Interviewer: An aspartate on the target, the DnaA regulatory inactivator Hda from Methylococcaceae, is salt-bridged to arginines near the end of a 79-residue helical minibinder.

The target sequence is: MQQLPLQFEFKGNENFGNFYPENNQELLEQLKNCSAGNGQPFIFLHGQSGHGKTHLLHASCKHAQQQGRSSFYLGFTGSPLAEPEIVTGLENYDLVCLDDIDRIAGDSVWELAIFNLYNQLQGLGHALIVASSLKPNKAQFSLPDLRTRLNWGLTLSVNSLSDTGKIAALTLRAGQMGLEIPPAAGQFLLTHYHRNLASLWTLLEQLDRATLAAQRKLTVPFLKQFLTNNHDL

The starting binder is: MSIDEYLEEFIRFTEQARRVMQLRYEQYAKKHKGGGGKKKVKKFLKLLIRQFPKIVEYNLNDFLSNVEQLQRRQQRQRQ

The predicted pose of the binder on its target:
């Protein structure tokens, strides 16, 4: 389990170009503008776990870097949480991205630290993108001043991909790995495999290894056998 | 991207992470001069020392996974 990261995560393939947009086009434009130092400087991103929030935060950091701007990613996933002092100095980044911020809701010391970070970034004209599985009012933040800050910025929802959209996203990523997903295999997954996007990424990695090892193309019979032999997928 | 180019990106990442940690330590130490500040600075340093190797290890594992994926892509192209 990863402890709280202190800097921008190196993710070579998590960029805006390989995030399948479907119904998230406005979301992507707002994040790109914020990352470039334009548009809304404070964004609250919410959506279900496994639907691309972490990908979007990494993409935002990478986009900022490509624009010559400094960025920092800090995730609150995992246990134990670091102490709030870990955020000291983050105000000096052009863009700060905080993932799973609902994890610190109800912790008065953490909430005050995040509120102060908000104020410092605002005073310096820097940007902040936070992500949560819950909307600001549902996340049970206790500090009224923090709730005010979280609600006055731009709130954006990550729309879940349709089943067809999930297969399109899977096909896009597979192509980048050199793995072709034939239409029949895609259709089989649509009818028989109903899992979130994160689970599909895990499946894809395993199929890549398995098809290469077997020196087989990804066919419906192969996929069917693979899923039977790996029933926990 | 070649494996050598990808390795160079990972090396730059680790150097950037080290410099970021050093900068944050120095800024924290400067901010907390005086009486009780030494205890706070020591605690912050222990936090950074605990986090840096894990950050590097996490990203090294991600780097190695990406290299393996690149190698599989190249192997597929030869078949």
């Amino acid at each position: 389990m990863q402890q709280l990261p202190l800097q921008f995560e190196f993710k070579g393939n998590e960029n805006f170009g390989n995030f399948y947009p479907e119904n998230n086009q406005e979301l992507l434009e707002q994040l790109k503008n914020c990352s470039a130092g334009n548009g809304q400087p404070f964004i609250f991103l919410h959506g279900q776990s496994g639907h691309g929030k972490t990908h979007l935060l990494h993409a935002s950091c990478k986009h900022a870097q490509q624009q010559g701007r400094s960025s920092f990613y800090l995730g609150f996933t995992g246990s134990p949480l670091a102490e709030p002092e870990i955020v000291t100095g983050l105000e000096n980044y052009d863009l700060v991205c905080l993932d799973d911020i609902d994890r610190i809701a109800g912790d008065s010391v953490w909430e005050l630290a995040i509120f102060n970070l908000y104020n410092q970034l605002q005073g310096l004209g820097h940007a902040l993108i936070v992500a949560s599985s819950l909307k600001p009012n549902k996340a049970q933040f206790s500090l009224p001043d923090l709730r005010t800050r979280l609600n006055w910025g731009l709130t954006l929802s990550v729309n879940s991909l349709s089943d067809t959209g999930k297969i399109a996203a899977l096909t896009l990523r597979a192509g980048q790995m050199g793995l072709e997903i034939p239409p029949a295999a895609g259709q089989f997954l649509l009818t028989h495999y109903h899992r979130n996007l994160a689970s599909l990424w895990t499946l894809l990695e395993q199929l890549d290894r398995a098809t290469l090892a077997a020196q087989r193309k990804l066919t419906v019979p192969f996929l069917k056998q693979f899923l039977t032999n790996n029933h926990d997928l | 991207m070649s494996i050598d180019e990808y390795l160079e990106e990972f090396i730059r990442f680790t150097e950037q992470a080290r410099r970021v940690m050093q900068l944050r330590y120095e800024q924290y130490a400067k901010k907390h001069k005086g009486g009780g500040g030494k205890k706070k600075v020591k605690k912050f340093l222990k936090l950074l020392i605990r986090q840096f190797p894990k950050i590097v290890e996490y990203n090294l594992n991600d780097f190695l996974s990406n290299v393996e994926q690149l190698q599989r892509r190249q192997q597929r192209q030869r078949q």

How are substitutions in this binder judged?

Designer: Every structure and every effect on binding comes from computational prediction, with nothing measured. Each mutant is compared with the baseline, the best design so far, and a substitution is carried forward only if it ranks higher.

Interviewer: What does p.Gln69Tyr do?

Designer: It is predicted to weaken binding. Gln69, on the binder's second helix, rests against target Met177 and hydrogen-bonds to target Glu205. With tyrosine, the binder has no reliable placement. A rigid aromatic ring may fit this spot poorly, though that is an inference.

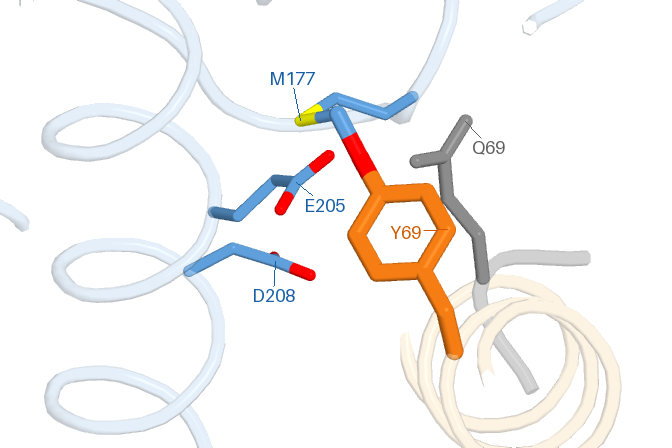
The p.Gln69Tyr site, with the old side chain gray, the new one orange, and target Met177, Glu205 and Asp208 blue. The close-ups each come from a single predicted structure, whose polar contacts are dashed; the text follows the consensus of the predictions, so the two can differ.

Interviewer: And p.Arg72Leu, a turn along the same helix?

Designer: That mutant ranks lower. Binder Arg72 forms salt bridges with target Glu205 and Asp208, that same aspartate, and lies against Arg209 and Leu212. Leucine would relieve the like-charge approach to Arg209, but it cannot pair with the acids, and the docking becomes uncertain. The attraction probably outweighs the repulsion.

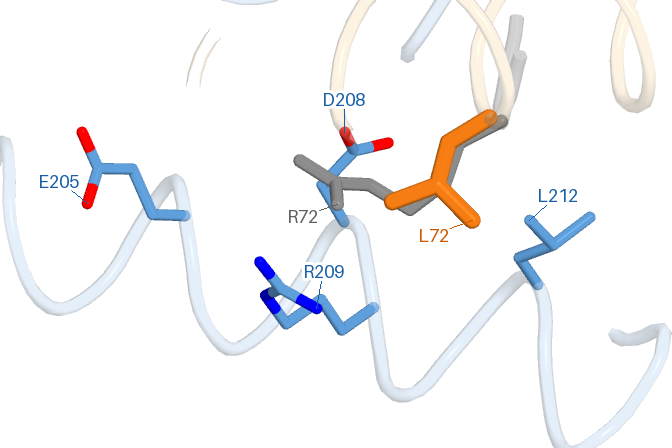
The p.Arg72Leu site beside target Glu205, Asp208, Arg209 and Leu212.

Interviewer: How does p.Tyr6Phe fare?

Designer: It is expected to reduce affinity. Tyr6, early in the binder's first helix, leans on target Phe10. Phenylalanine keeps the ring and drops only the hydroxyl, yet no dependable complex emerges. The contacts do not explain why.

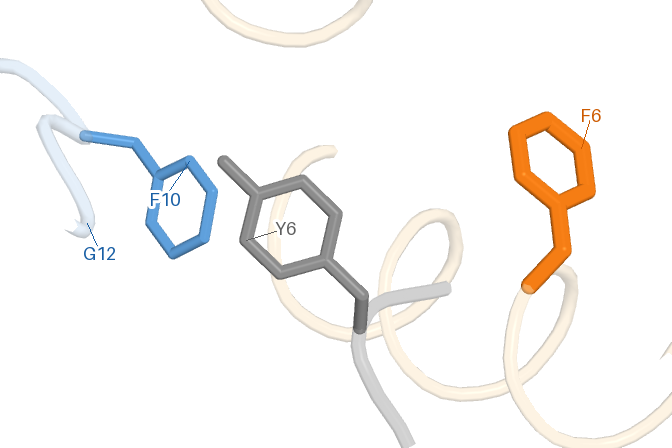
The p.Tyr6Phe mutant laid onto the baseline pose, near target Phe10 and Gly12.

Interviewer: What about p.Leu48Ala?

Designer: The modelled interaction gets weaker. Leu48, on the binder's second helix, only grazes target Ile86, so little direct contact is at stake. Still, the alanine mutant cannot be placed with confidence. Leucine might support the binder's own fold.

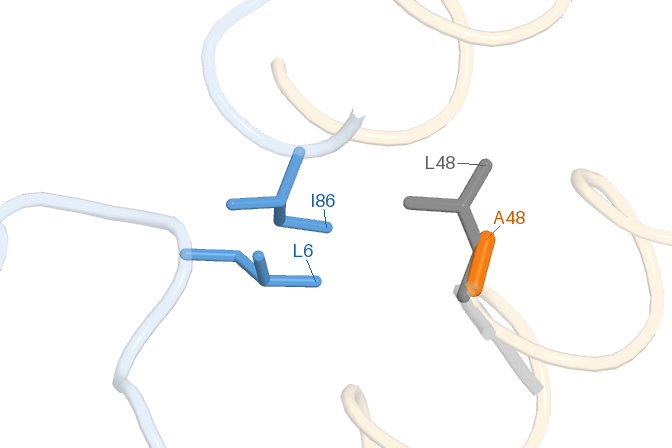
The p.Leu48Ala mutant overlaid on the baseline pose, with target Leu6 and Ile86.

Interviewer: What comes of p.Phe44Ala?

Designer: It ranks lower. The ring of Phe44, also on the binder's second helix, lies against target Glu85, whose side chain has nonpolar carbons as well as a charged tip. Alanine probably offers too little surface to replace the ring, and the binding mode is left unresolved.

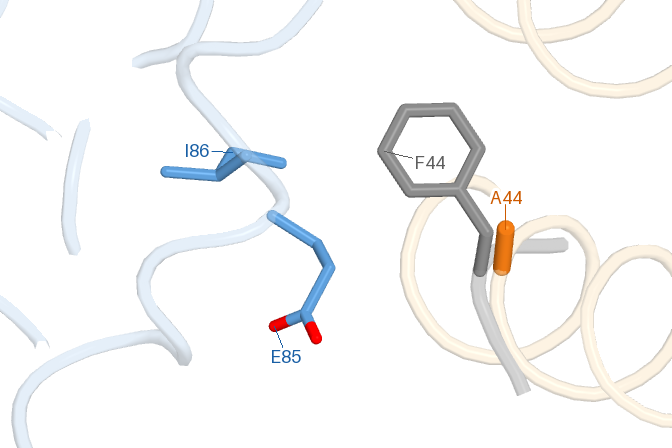
The p.Phe44Ala mutant set on the baseline pose, beside target Glu85 and Ile86.

Interviewer: And p.Arg76Ser?

Designer: This is predicted to weaken binding. Arg76, near the end of the binder's second helix, makes a salt bridge with target Asp208, hydrogen-bonds to its backbone and to Thr211, and touches Leu212. Serine has neither the charge nor the reach, which may be why no convincing arrangement appears.

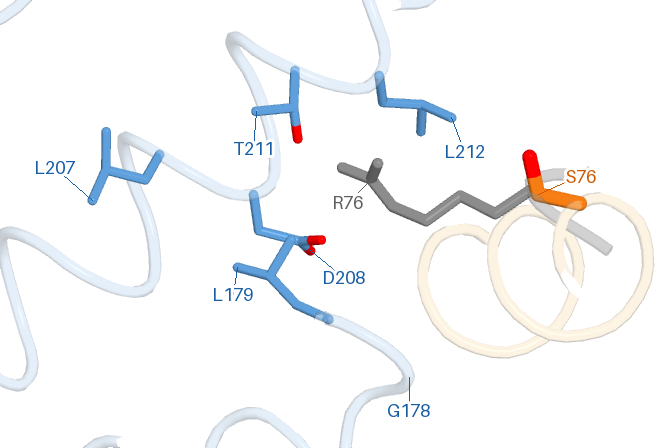
The p.Arg76Ser site among target Gly178, Leu179, Asp208, Thr211 and Leu212.

Interviewer: What happens with p.Gln69Leu?

Designer: It is predicted to strengthen binding greatly, and it becomes the baseline. Leucine gives up the hydrogen bond to target Glu205 but stays against Met177. The binder also shifts: its Glu9 gains a salt bridge with target Lys62, its Phe13 meets target Lys62 and Gln65, and its Phe44 leaves target Glu85. A medium-sized aliphatic side chain plausibly suits the nonpolar methionine better than polar glutamine or bulky tyrosine, although some of the gain may come from the new pose.

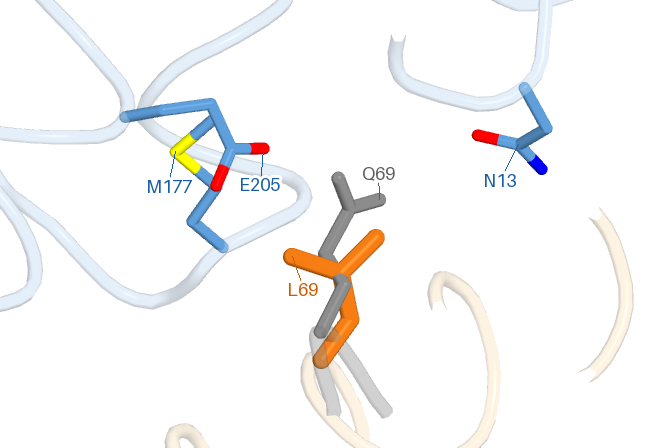
The p.Gln69Leu site with the old binder laid onto the new pose, near target Asn13, Met177 and Glu205.

Interviewer: With Leu69 in the binder, what does p.Gln16Lys do?

Designer: It ranks far lower. Gln16, on the binder's first helix, just brushes target Gln65, Gly68, Arg69 and Ser70. Lysine reaches Gly68 and hydrogen-bonds to its backbone, but binder Phe13, Leu47 and Leu64 lose their respective contacts with target Lys62, Glu85 and Phe8. The local bond apparently fails to repay the packing lost elsewhere.

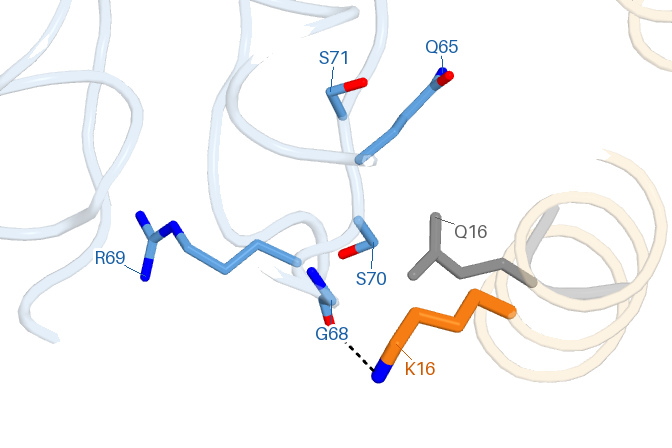
The p.Gln16Lys site with target Gln65, Gly68, Arg69, Ser70 and Ser71.

Interviewer: How about p.Arg76Thr?

Designer: Affinity is expected to fall sharply. In this baseline, binder Arg76 keeps its bonds to target Asp208 and Thr211 while lying along Gly178 and Leu179. Threonine leaves the docking in doubt, as serine does. A short side chain with a hydroxyl seems a poor stand-in for a long, charged one.

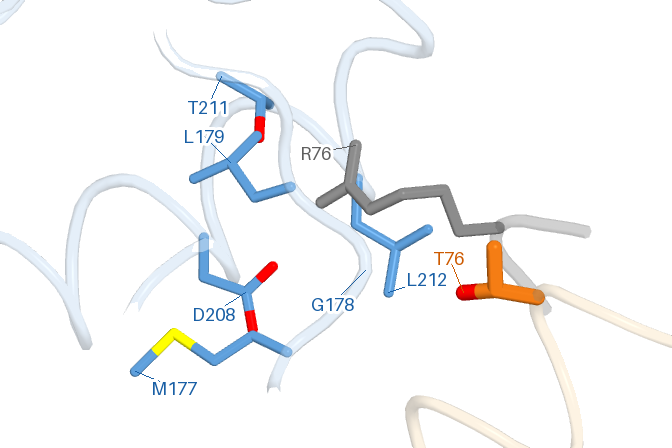
The p.Arg76Thr mutant laid onto the baseline pose, with target Gly178, Leu179, Asp208 and Thr211.

Interviewer: What is the result for p.Gln16Leu?

Designer: The modelled interaction gets much weaker, with no trustworthy pose. Leucine removes the amide of binder Gln16 and presents a hydrocarbon to the polar stretch around target Gln65, Arg69 and Ser70. That mismatch is a possible cause, though the original contacts are light.

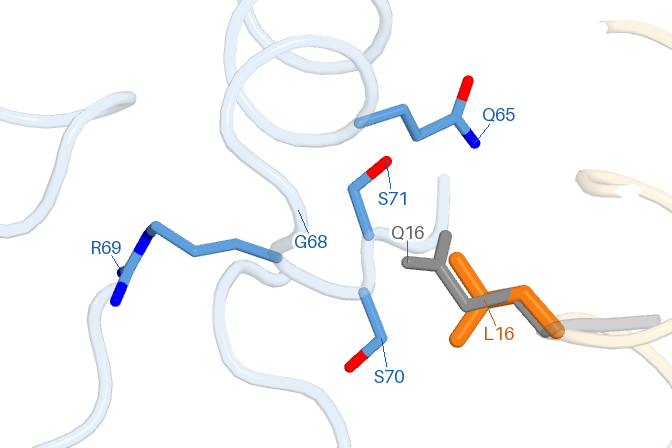
The p.Gln16Leu mutant overlaid on the baseline pose, near target Gln65, Gly68, Arg69 and Ser70.

Interviewer: And p.Gln16Tyr?

Designer: It ranks far lower, and the binder's position is uncertain. The ring may crowd a surface that glutamine only skims. Since charged, aliphatic and aromatic replacements all lose heavily, a neutral, flexible, polar side chain appears to fit best. Sparse contact does not mean a position is free to change.

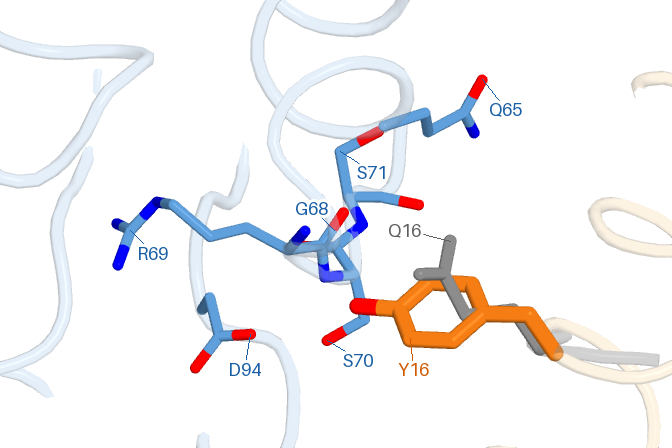
The p.Gln16Tyr mutant set on the baseline pose, with target Gln65, Arg69, Ser70 and Asp94.

Interviewer: Where does p.Leu47Ile land?

Designer: It is predicted to weaken binding substantially. Leu47, on the binder's second helix, sits against target Glu85 and Ile86. Isoleucine keeps these and adds Glu83, while binder Lys43 gains a salt bridge to Glu85. However, binder Glu9 and Phe13 both let go of target Lys62, and binder Glu68 leaves target Phe10. Branching closer to the backbone may alter how the helices sit, at a cost to distant contacts.

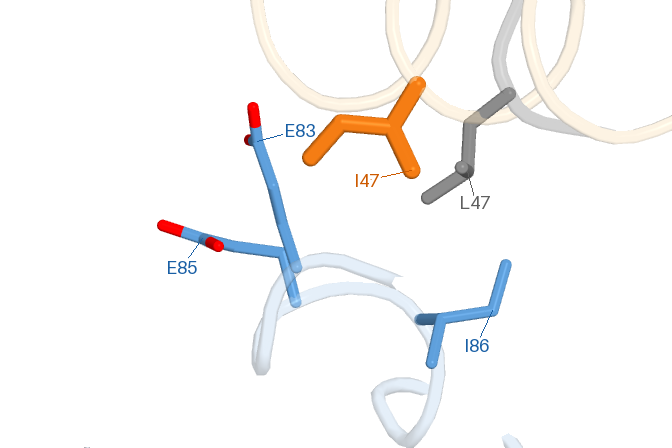
The p.Leu47Ile site beside target Glu83, Glu85 and Ile86.

Interviewer: What does p.Phe13Tyr do?

Designer: It is expected to reduce affinity greatly. Phe13, on the binder's first helix, nestles against target Lys62, Gln65 and Gln66. With tyrosine the pose changes, and the side chain lies against target Phe8, Glu9 and Phe10, hydrogen-bonding to the backbone there. Binder Leu47, Gln51 and Leu64 lose contacts elsewhere. The hydroxyl's need for a polar partner may favor this other arrangement.

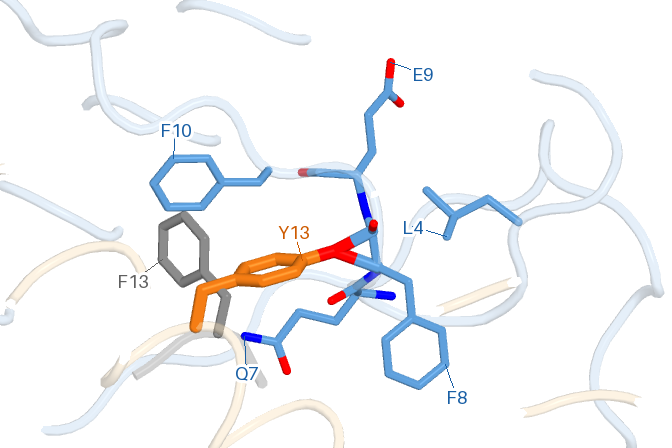
The p.Phe13Tyr site with the old binder laid onto the new pose, near target Phe8, Glu9 and Phe10.

Interviewer: And p.Glu9Gly?

Designer: That mutant ranks far lower. The binder's Glu9 pairs with target Lys62 and hydrogen-bonds to target Gln66. Glycine removes the side chain, and no reliable complex is predicted. It also tends to loosen helices, so both lost contacts and a less stable first helix could contribute.

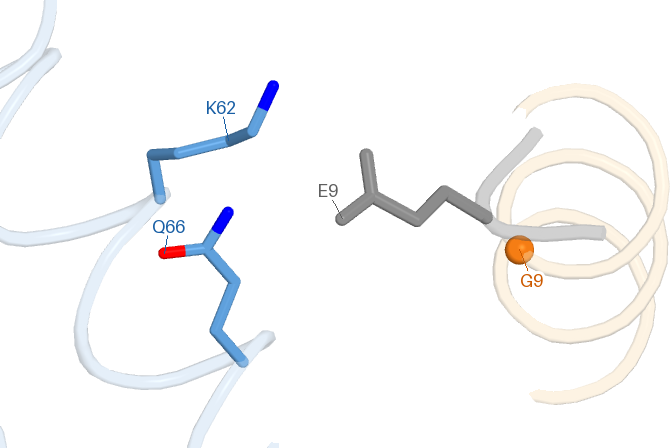
The p.Glu9Gly mutant laid onto the baseline pose, with target Lys62 and Gln66.

Interviewer: How does p.Arg24Leu compare?

Designer: The modelled interaction becomes far weaker. Arg24, on the binder's first helix, hydrogen-bonds to the backbone of target Ile86 and Thr88 and rests on Gly89 and Leu90. Backbone carbonyls need hydrogen-bond donors, and leucine's side chain has none. That probably explains why the mutant finds no clear placement.

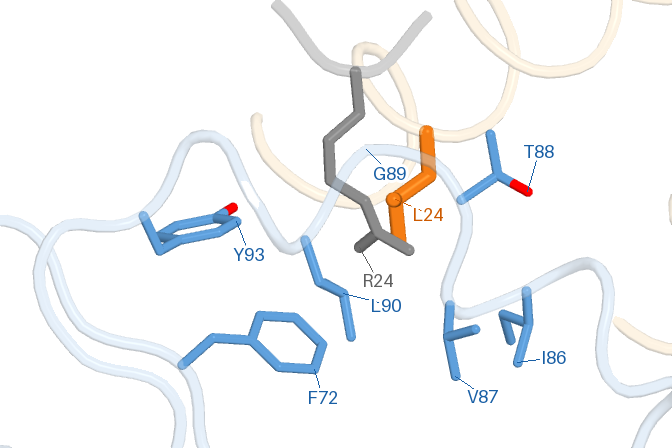
The p.Arg24Leu site among target Ile86, Thr88, Gly89 and Leu90.

Interviewer: What about p.Arg72Tyr?

Designer: It is predicted to weaken binding severely, and the docking is unreliable. Tyrosine could in principle cover target Leu212, but it cannot replace the salt bridges from binder Arg72 to target Glu205 and Asp208. Together with the leucine result, this suggests that the position needs positive charge.

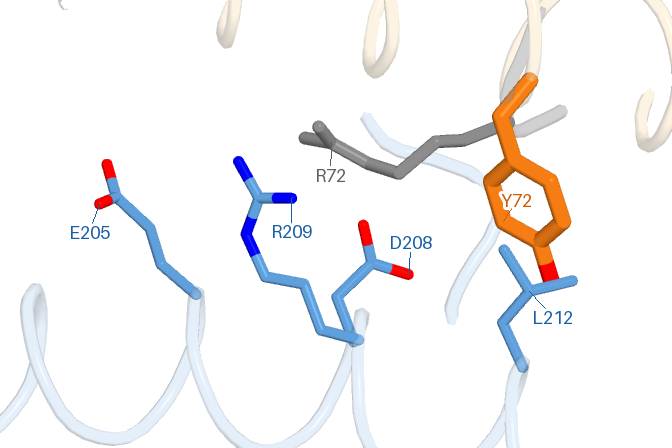
The p.Arg72Tyr site with target Glu205, Asp208, Arg209 and Leu212.

Interviewer: What follows from p.Leu47Lys?

Designer: A large drop in affinity is expected. Lysine might look suited to the nearby target Glu83 and Glu85, but binder Leu47 works by packing against Glu85 and Ile86, and the mutant has no well-defined pose. With isoleucine also losing, leucine's particular nonpolar shape seems to matter.

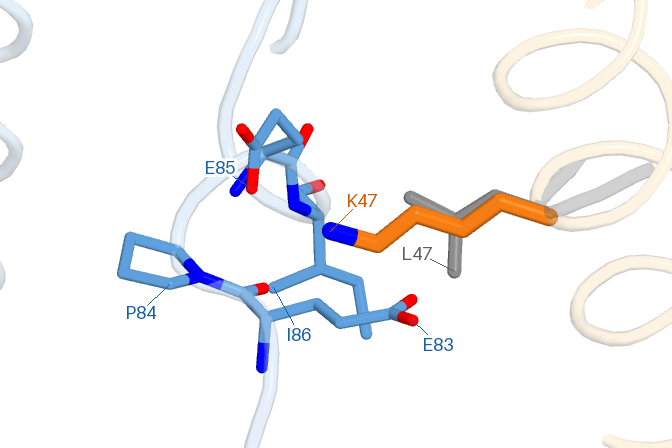
The p.Leu47Lys mutant overlaid on the baseline pose, near target Glu83, Pro84, Glu85 and Ile86.

Interviewer: And p.Val20Met?

Designer: It is expected to enhance affinity, and it is kept. At position 20 of the binder's first helix, valine and methionine both touch target Asn92 and Tyr93. Elsewhere, binder Arg12 gains a hydrogen bond to the backbone of target Gln65, binder Phe44 returns to target Glu85, and binder Arg72 stops pressing on target Arg209. The longer, more flexible methionine may let the helix settle better against the same partners.

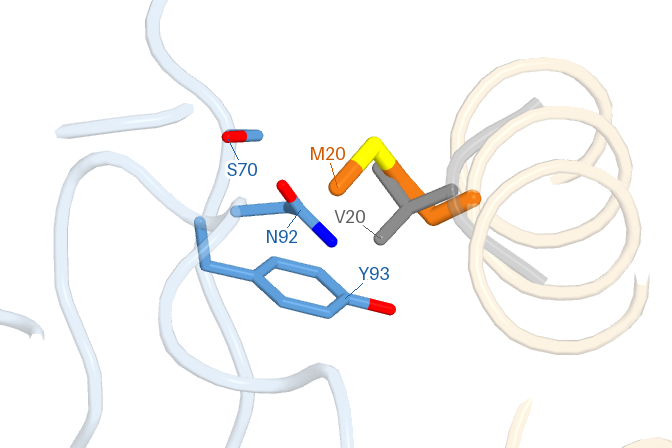
The p.Val20Met site beside target Ser70, Asn92 and Tyr93.

Interviewer: Which design is best overall?

Designer: The one carrying p.Val20Met + p.Gln69Leu. It ranks far higher than the starting binder, and its interface is predicted with confidence.

Its sequence is: MSIDEYLEEFIRFTEQARRMMQLRYEQYAKKHKGGGGKKKVKKFLKLLIRQFPKIVEYNLNDFLSNVELLQRRQQRQRQ

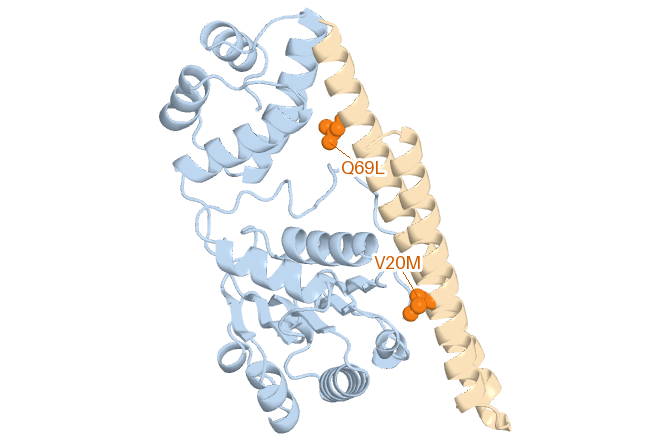
The whole final complex, with the target pale blue, the binder pale orange, and the side chains from p.Val20Met + p.Gln69Leu as orange spheres.

Interviewer: So what does this target want from a binder?

Designer: The predictions favor nonpolar side chains of particular shapes: leucine at binder position 69 against target Met177, methionine at 20 against Asn92 and Tyr93, phenylalanine at 13 against Lys62 and Gln65, and leucine at 47 beside Glu85.

They also favor long polar anchors. Binder Arg72 and Arg76 serve the target's acidic Glu205 and Asp208 patch, binder Arg24 bonds to the target backbone at Ile86 and Thr88, and binder Glu9 reaches target Gln66. The binder's Gln16 is best retained, as are its Tyr6, Phe44 and Leu48, though the evidence for those three comes only from the starting design.

The predictions argue against neutralizing the anchors, trimming large side chains, or putting tyrosine at binder positions 13, 16, 69 or 72. Even a conservative swap that adds a local contact can rank far lower, so each substitution is best judged across the whole interface.